The surface that this nanobody covers on the FKBP-type domain of FkpA, a peptidyl-prolyl cis-trans isomerase from Escherichia coli O6:H1, is a hollow lined with aromatic and aliphatic side chains. Strands, helices and loops all contribute to it, and its rim includes a charged patch and a loop rich in glycine and proline.

The target sequence: SDTVVVNYKGTLIDGKEFDNSYTRGEPLSFRLDGVIPGWTEGLKNIKKGGKIKLVIPPELAYGKAGVPGIPPNSTLVFDVELLDVK

The starting nanobody, a VHH of 122 residues: QWQLVESGGGLVQAGGSLRLSCTASGFTSSNLYMGWYRQTAGNEREWVAAITDRGSTYYADSVKGRFTISRDNAKNTVYLQMNSLKPEDTAVYYCAASDRMNYVSPNLYEYWGQGTPVTVSS

Predicted starting complex, target first:
């Protein structure tokens, strides 16, 4: 599986931000087989240098249970900038 | 070198209680987000409860009202008080910690303990 180097911002549908690589001050690297399924699906076709908005339903994210900071049955919105694919 | 040590697991009858502890050492102490996950054989780890560095608490619906997470900052220890236990609570319980939350990963936490088994018999 590919590793992607990205910048991203994640929000709930009401606009509440839950994650942001830009405020961390550096891009992050993820294996595509080690992320939530909505990322794996959404990034299949993006090219290096590309930007995409991912709208991820809960069944491809954290589901009915949720996780701390993400309520049950939440749709997640990510703005993703692909910097590199390794 | 960091360490997360769970304790307090064991065998208990349905309706009973257990208190799990997780002591953290070797971390940058003030910023840890901590939580509990559990895992049954052949399944992925399931989130149970979480507590932020400032003490805000969160619970999975399956345990809300029965489990309580708390922390003792003087001891760098997080507790999970488990009441009204049911056979479906049987699992290995893992302490998890992170200095930041990773909302791209299915499991949010970077650091994991070795686990403490809990068996709830009917």
């Amino acid at each position: 599986s590919d590793t992607v180097v990205v910048n991203y911002k994640g929000t709930l549908i009401d606009g509440k931000e839950f994650d942001n690589s830009y405020t961390r001050g550096e891009p992050l690297s993820f294996r595509l087989d080690g992320v939530i399924p909505g990322w794996t699906e959404g990034l299949k076709n993006i090219k290096k240098g590309g930007k995409i908005k991912l709208v991820i339903p809960p069944e491809l994210a954290y589901g009915k249970a949720g996780v701390p900071g993400i309520p049950p049955n939440s749709t997640l919105v990510f703005d993703v900038e692909l910097l590199d694919v390794k | 070198q960091w360490q997360l040590v769970e304790s307090g697991g064991g065998l208990v009858q349905a309706g009973g209680s257990l208190r799990l502890s997780c002591t953290a050492s070797g971390f940058t102490s003030s910023n840890l987000y901590m939580g509990w996950y559990r895992q049954t054989a052949g399944n992925e780890r399931e989130w149970v409860a979480a507590i932020t560095d400032r003490g805000s608490t969160y619970y999975a619906d399956s345990v809300k009202g029965r489990f309580t997470i708390s922390r003792d900052n003087a001891k760098n220890t997080v507790y999970l008080q488990m009441n009204s236990l049911k056979p479906e609570d049987t699992a290995v319980y893992y302490c998890a910690a992170s200095d930041r939350m990773n909302y791209v990963s299915p499991n949010l936490y970077e650091y994991w303990g070795q686990g403490t088994p809990v068996t709830v018999s009917s």

Numbering is sequential along each chain and follows no antibody scheme. All structures and effects described here are computational predictions, unconfirmed by experiment.

In the starting complex, the binder's CDR3 reaches into the hollow, touching the target through R100, M101, Y103 to P106, and L108. Binder W47, in the framework, joins A50 and Y58 of CDR2 around the target loop that carries P68. Each mutant is compared with the parent sequence, meaning the best design up to that point, and its replacements are carried forward only where stated.

A50->Y, in CDR2, is predicted to weaken binding. The alanine rests against target P68, whereas the tyrosine mutant cannot be placed on the target with confidence. A plausible reading is that a phenol ring is too bulky for a space that a methyl group fills.

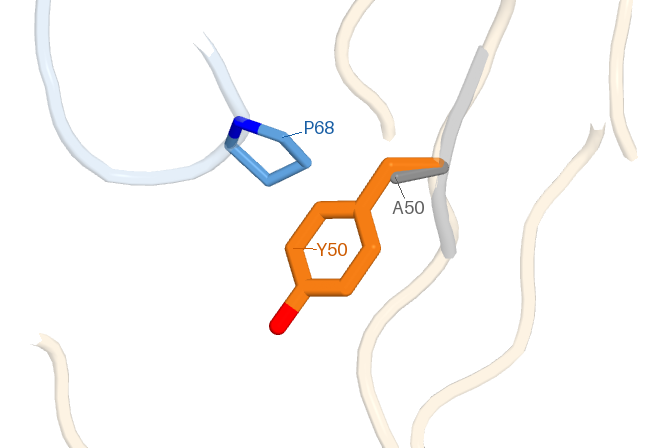
A50->Y laid onto the parent's pose near target P68, with the old side chain in gray, the new one in orange and the target in blue. These views use one predicted model apiece and draw its polar contacts as dashes; the text goes by what most predictions agree on, which may be fewer bonds.

Y103->A, in CDR3, gives a large predicted loss. The tyrosine lies against target F18, D19, V67 and I70, makes backbone hydrogen bonds to D19 and Y62, and bonds through its hydroxyl to the backbone of P68. No reliable binding geometry emerges with alanine, probably because both the broad ring surface and its polar tip are gone.

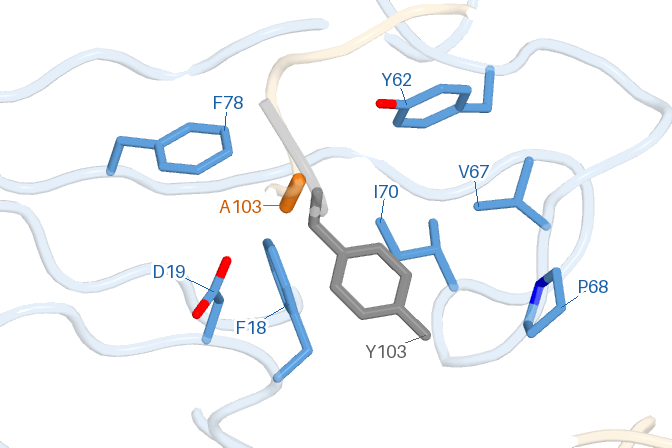
Y103->A among target F18, D19, Y62, V67, P68, I70 and F78.

At the next position, V104->Y is expected to hurt badly. The valine nestles among target Y8, F30, V35 and W39 while its main chain hydrogen-bonds to that of I36. The mutant's placement is uncertain, but this hydrophobic pocket likely has too little room for a tyrosine if the two backbones are to stay paired.

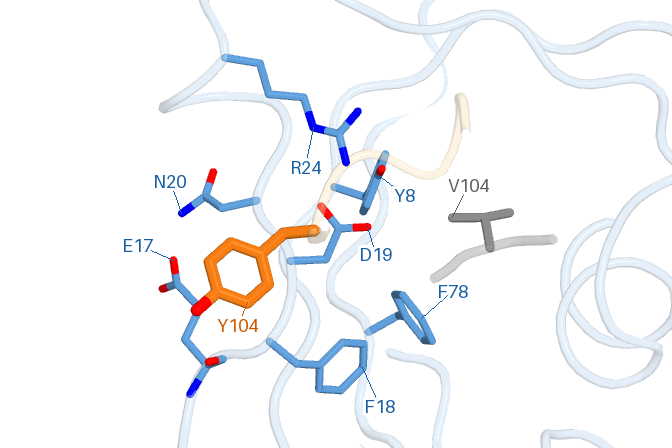
V104->Y laid onto the parent's pose, with target Y8, F18, D19, R24 and F78 among the residues drawn.

The Y103->L mutant is predicted to bind more weakly. Leucine offers a hydrophobic surface to target F18, V67 and I70, but it has neither a flat ring nor a hydroxyl for the backbone of P68. Its contacts cannot be modelled dependably, though the outcome suggests that hydrophobicity alone is not enough here.

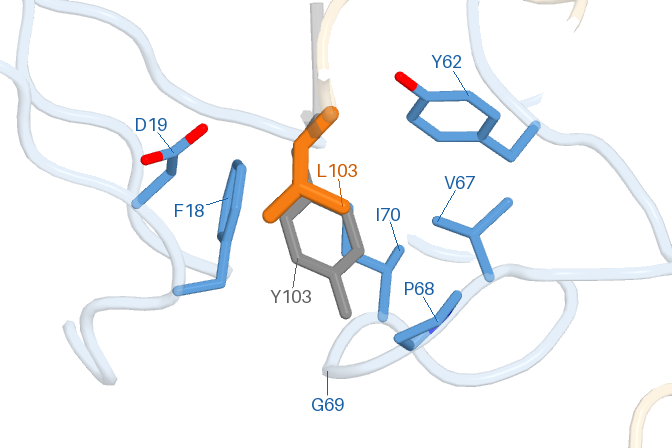
Y103->L beside target F18, D19, Y62 and the loop from V67 to I70.

D99->E, in CDR3, is predicted to strengthen binding and joins the parent sequence. Neither acid makes lasting contact with the target, although elsewhere binder Y58 now reaches target G69. The extra methylene keeps the charge and may adjust how CDR3 sits, but the contacts offer no direct explanation.

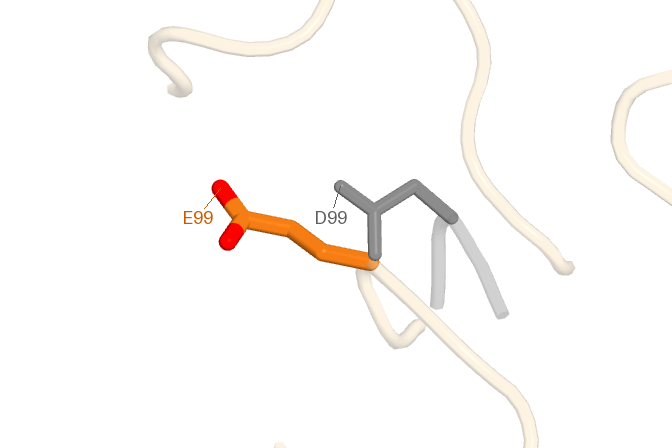
D99->E, with no target residue close enough to be drawn.

The double replacement Y33->D/Y109->F is expected to help, and both changes are carried forward. Binder position 33, in CDR1, has no persistent target contact before or after. In CDR3, Y109 only grazes target P68, and phenylalanine makes no steady contact. The differences appear nearby: binder N102 gains contact with target F30 and binder L108 with target P68, while binder P106 leaves target I36. This suggests a resettling of CDR3, which cannot be credited to either replacement alone.

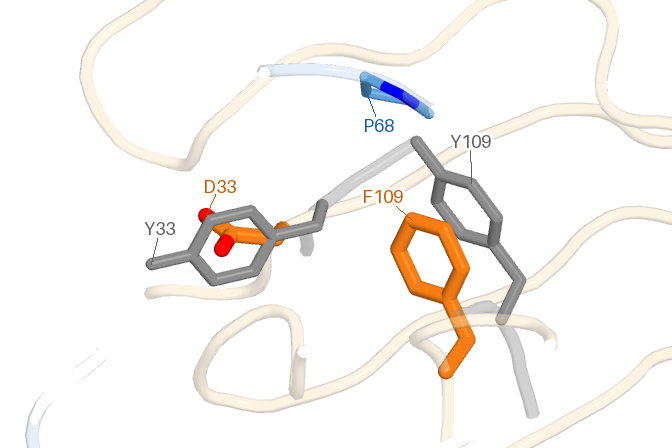
Y33->D/Y109->F, shown with target P68.

A50->W/Y58->I, both in CDR2, brings a large predicted loss. Both new side chains still touch target P68, but isoleucine lacks the tyrosine's contact with G69. Binder W47 also loses its packing against target G66, and binder M101 loses a contact that the parent makes with P68. The bulky indole may push this loop away, or the shorter isoleucine may support it less well; the two effects are not separated.

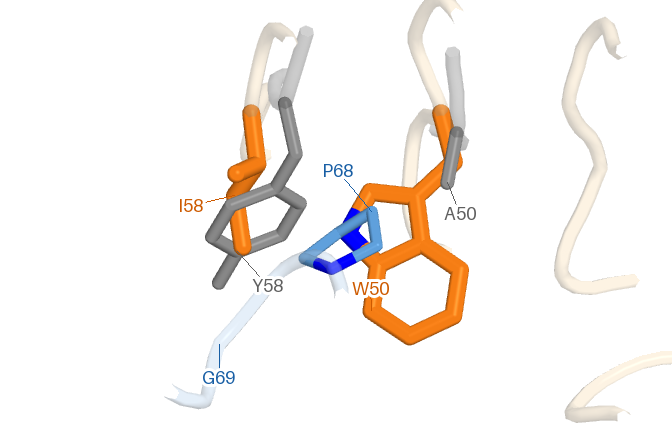
A50->W/Y58->I next to target P68 and G69.

A50->S is predicted to weaken binding sharply. Serine only brushes target P68, where alanine sits snugly, and binder W47 loses both the packing and the hydrogen bond that it has with target G66 in the parent. A hydroxyl is probably a poor partner for the nonpolar proline ring. Taken with the tyrosine mutant, this points to a position that needs to be both small and nonpolar.

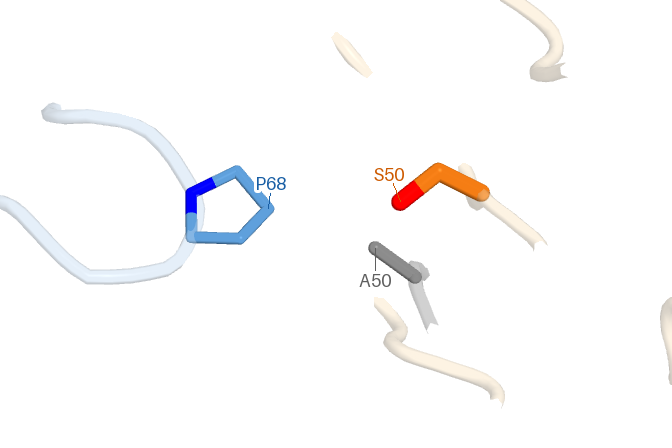
A50->S opposite target P68.

Y58->R/S105->E is expected to hurt severely. In the parent sequence, Y58 covers target P68 and G69, and S105 in CDR3 makes a backbone hydrogen bond to target Y62. The mutant has no well-defined bound arrangement. Each replacement puts a long, charged side chain near a largely nonpolar surface, so either or both could be responsible.

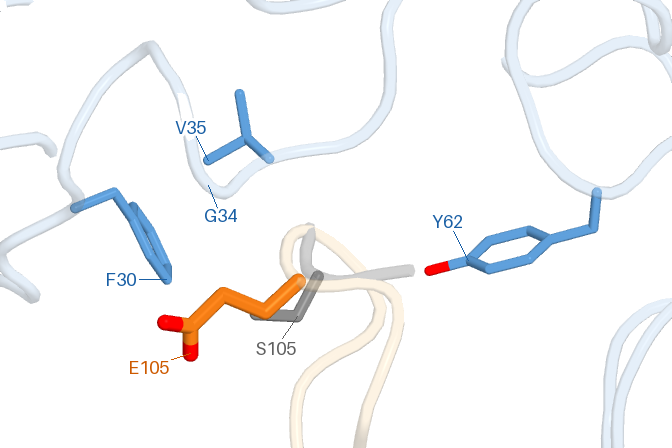
The S105->E replacement, with target F30, G34, V35 and Y62.

R54->G leaves predicted binding essentially unchanged, and the parent sequence keeps its arginine. Neither residue at this CDR2 position engages the target steadily, which is consistent with a whole side chain and its charge being removed to so little effect.

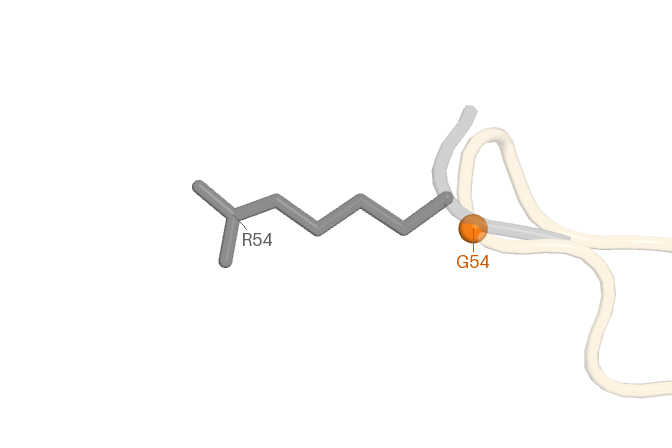
R54->G, with no target residue near enough to appear.

With Y103->K, the nanobody is predicted to bind much more weakly. Lysine keeps the contacts with target F18, D19 and I70, along with hydrogen bonds to D19, Y62 and the backbone of P68. It no longer lies against V67 or P68, however, and binder W47 loses its hold on target G66. The hydrogen bonds therefore seem insufficient without the breadth of the ring, and partly burying a charge may add to the cost.

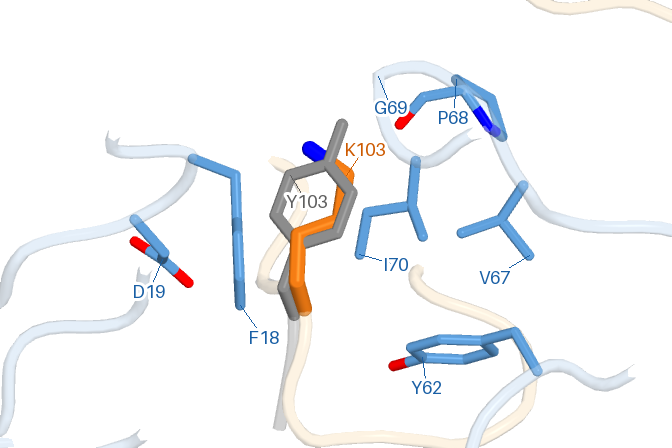
Y103->K amid target F18, D19, Y62 and residues V67 to I70.

Y58->W/N102->D amounts to a predicted loss. Tryptophan preserves the contacts with target P68 and G69, and aspartate, in CDR3, still meets target F30, but its carboxylate lies close to target D19. Repulsion between the two acids is a reasonable explanation, although a cost from the larger ring at binder position 58 cannot be excluded.

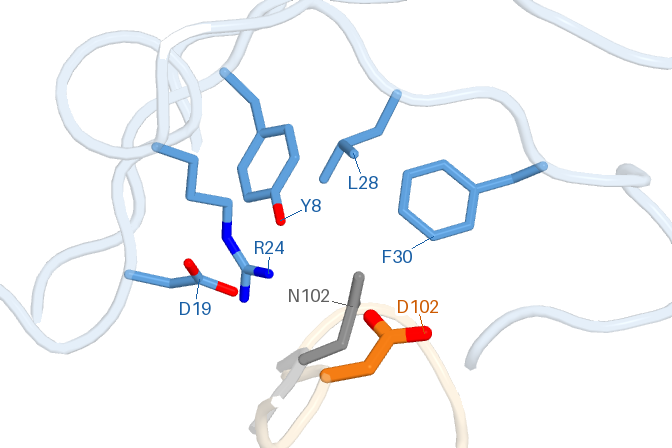
The N102->D replacement, with target Y8, D19, R24, L28 and F30.

Y58->F/P106->R is predicted to weaken binding. Phenylalanine touches target P68 and G69 as tyrosine does. Arginine, in CDR3, retains the proline's contact with target V35 and adds both packing and a main-chain hydrogen bond with G34, so the contacts do not explain the result. Losing the proline's rigidity or the tyrosine's hydroxyl may outweigh what is added.

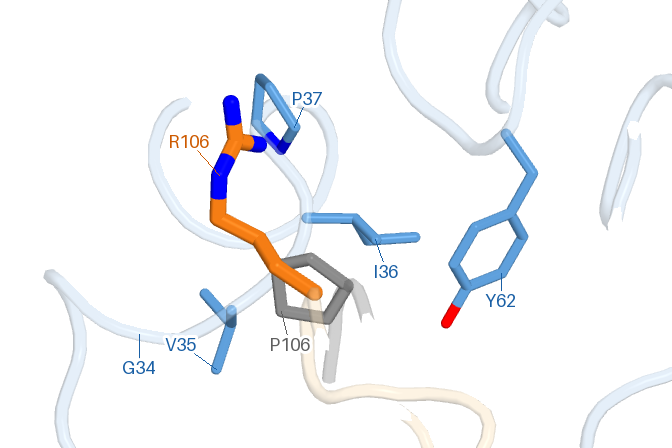
The P106->R replacement beside target G34 to P37 and Y62.

V104->M is expected to hurt. Methionine keeps the valine's pocket contacts and its main-chain bond with target I36, and it reaches farther, to L28. Meanwhile binder N102 leaves target F30, and binder Y103 loses its backbone hydrogen bond to target D19. The longer side chain appears to fit only at its neighbours' expense, in keeping with the poor predicted tolerance for tyrosine here.

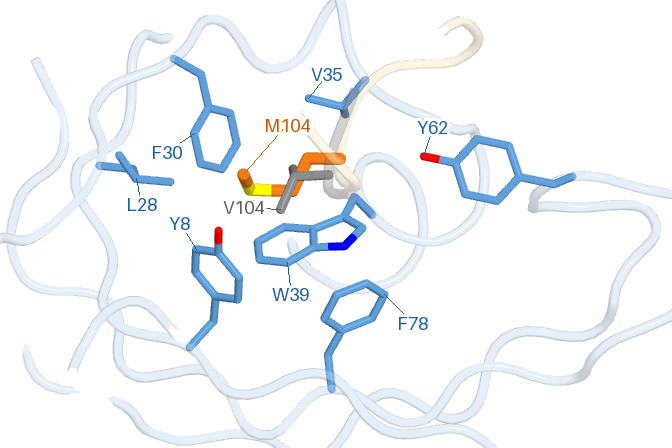
V104->M among target Y8, L28, F30, V35, W39, Y62 and F78.

Y103->I/P106->Y produces a large predicted loss. The parent's Y103 spans the target from F18 and D19 to the P68 loop, and its P106 leans on target V35, whereas the mutant cannot be positioned reliably. Removing the aromatic ring at 103 and loosening the backbone at 106 could both contribute, and this mutant does not distinguish them.

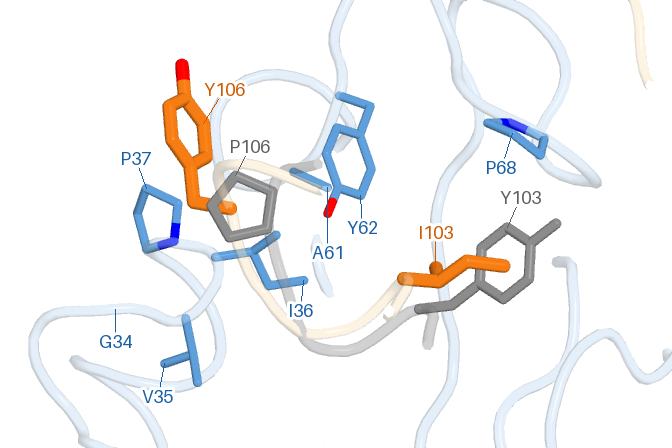
Y103->I/P106->Y with target G34 to P37, A61, Y62 and P68.

The Y103->Q mutant is predicted to bind far more weakly. No trustworthy contacts can be assigned in place of the tyrosine's network. Glutamine can form hydrogen bonds, but its small polar amide is presumably a poor substitute for a ring against target F18, V67, P68 and I70.

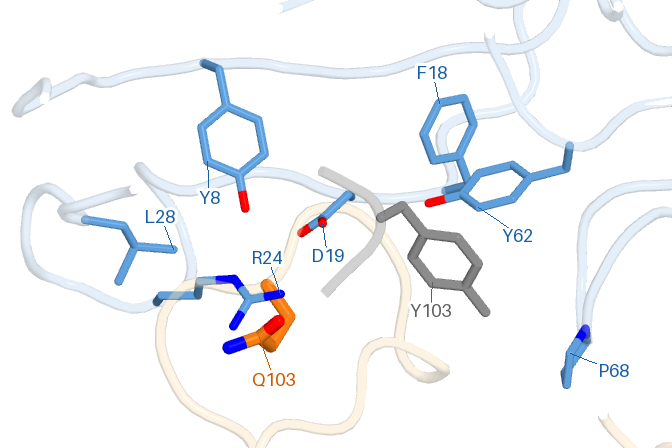
Y103->Q laid onto the parent's pose, with target Y8, F18, D19, R24, L28, Y62 and P68.

N102->S results in a predicted loss. Asparagine sits against target F30, while serine makes only glancing contact with D19, R24, F30 and Y62. No charge is introduced, so the likely cause is a side chain too short to lie firmly on the aromatic ring.

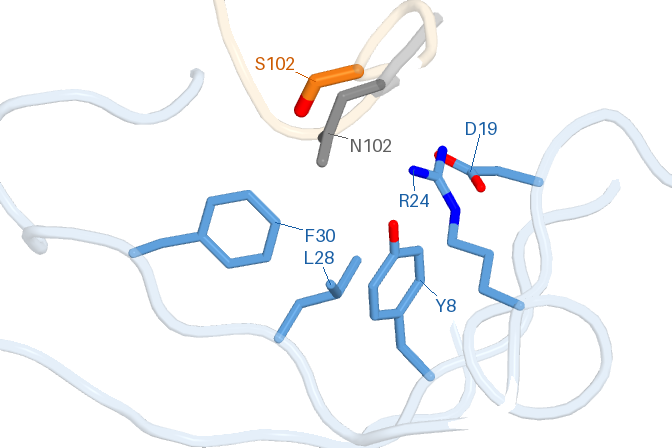
N102->S near target Y8, D19, R24, L28 and F30.

R100->Y, in CDR3, is expected to hurt greatly. The parent's arginine hydrogen-bonds to target T23 and lies along target R24, both in a helix. Tyrosine keeps the contact with R24 and removes the pairing of like charges, and binder P106 regains target I36, but the bond to T23 is gone. Arginine's reach and hydrogen bonding seem to be worth more than any repulsion costs.

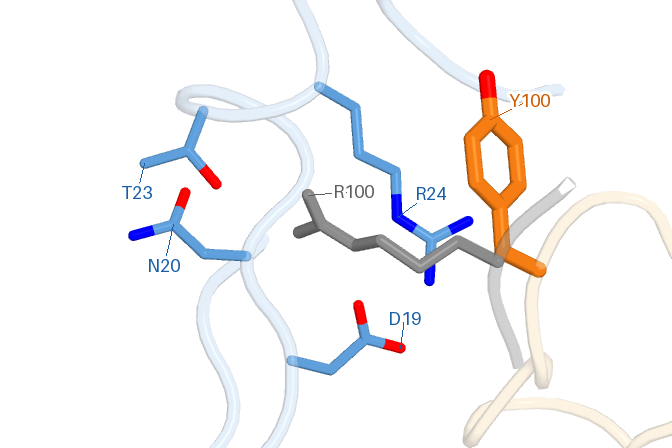
R100->Y beside target D19, N20, T23 and R24.

Y103->I on its own is predicted to weaken binding greatly. The tyrosine's packing and hydrogen bonds give way to an ill-defined complex, plausibly because a short, beta-branched side chain cannot bridge target F18 and the P68 loop. This replacement is thus enough for a large predicted loss without P106->Y, whose separate effect remains unknown.

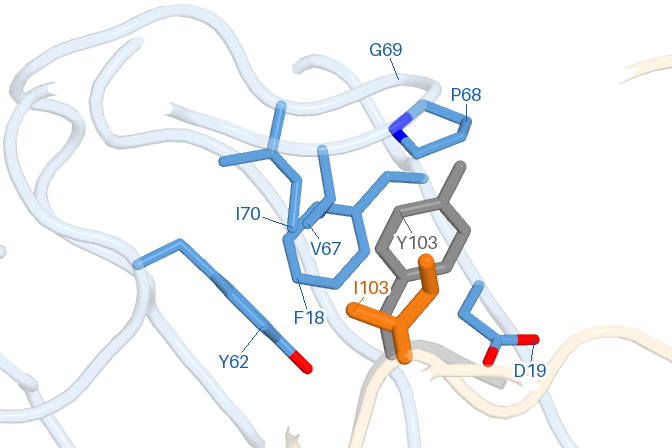
Y103->I with target F18, D19, Y62 and the loop from V67 to I70.

The best design overall carries Y33->D/D99->E/Y109->F. It is predicted to bind much more tightly than the starting nanobody, and its interface is modelled with moderate confidence.

Its sequence: QWQLVESGGGLVQAGGSLRLSCTASGFTSSNLDMGWYRQTAGNEREWVAAITDRGSTYYADSVKGRFTISRDNAKNTVYLQMNSLKPEDTAVYYCAASERMNYVSPNLFEYWGQGTPVTVSS

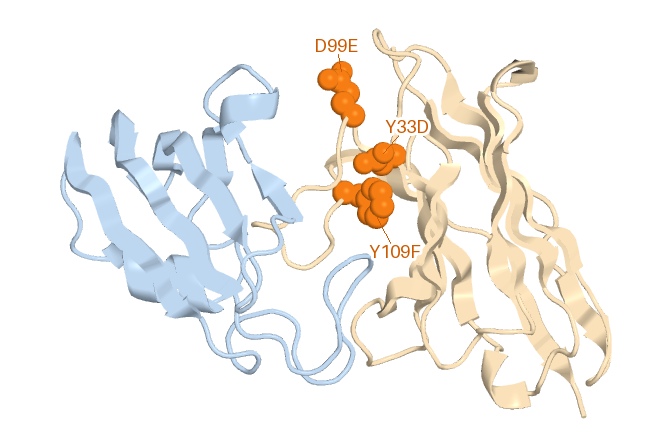
The whole final complex, with the target in pale blue, the binder in pale orange and the side chains that differ from the start as orange spheres.

Against this surface, the predictions favor a CDR3 built around tyrosine at 103 and valine at 104. The tyrosine combines a broad ring for target F18, V67, P68 and I70 with a hydroxyl for the backbone of P68, and none of the small, aliphatic, polar or charged substitutes tried matches it. The compact valine suits the pocket of target Y8, F30, V35 and W39, where larger side chains are disfavored. Around this pair, the preferred binder residues are an arginine at 100 that reaches target T23 and an asparagine at 102 that meets target F30. Binder S105 and P106 also seem worth keeping, and an acid near target D19 worth avoiding, though the evidence for these comes only from double replacements.

At the target's P68 loop, the predictions favor a small, nonpolar alanine at binder position 50, flanked by the aromatic W47 and Y58, with bulk or a hydroxyl at 50 expected to hurt. The case for the flanking residues is less direct, since W47 is never replaced and Y58 never alone. The predicted gains come from binder E99 and the pairing of D33 with F109, none of which touches the target steadily. The favored design therefore keeps the closely fitted side chains in the hollow and against the loop, and varies residues outside them that may influence how CDR3 is presented.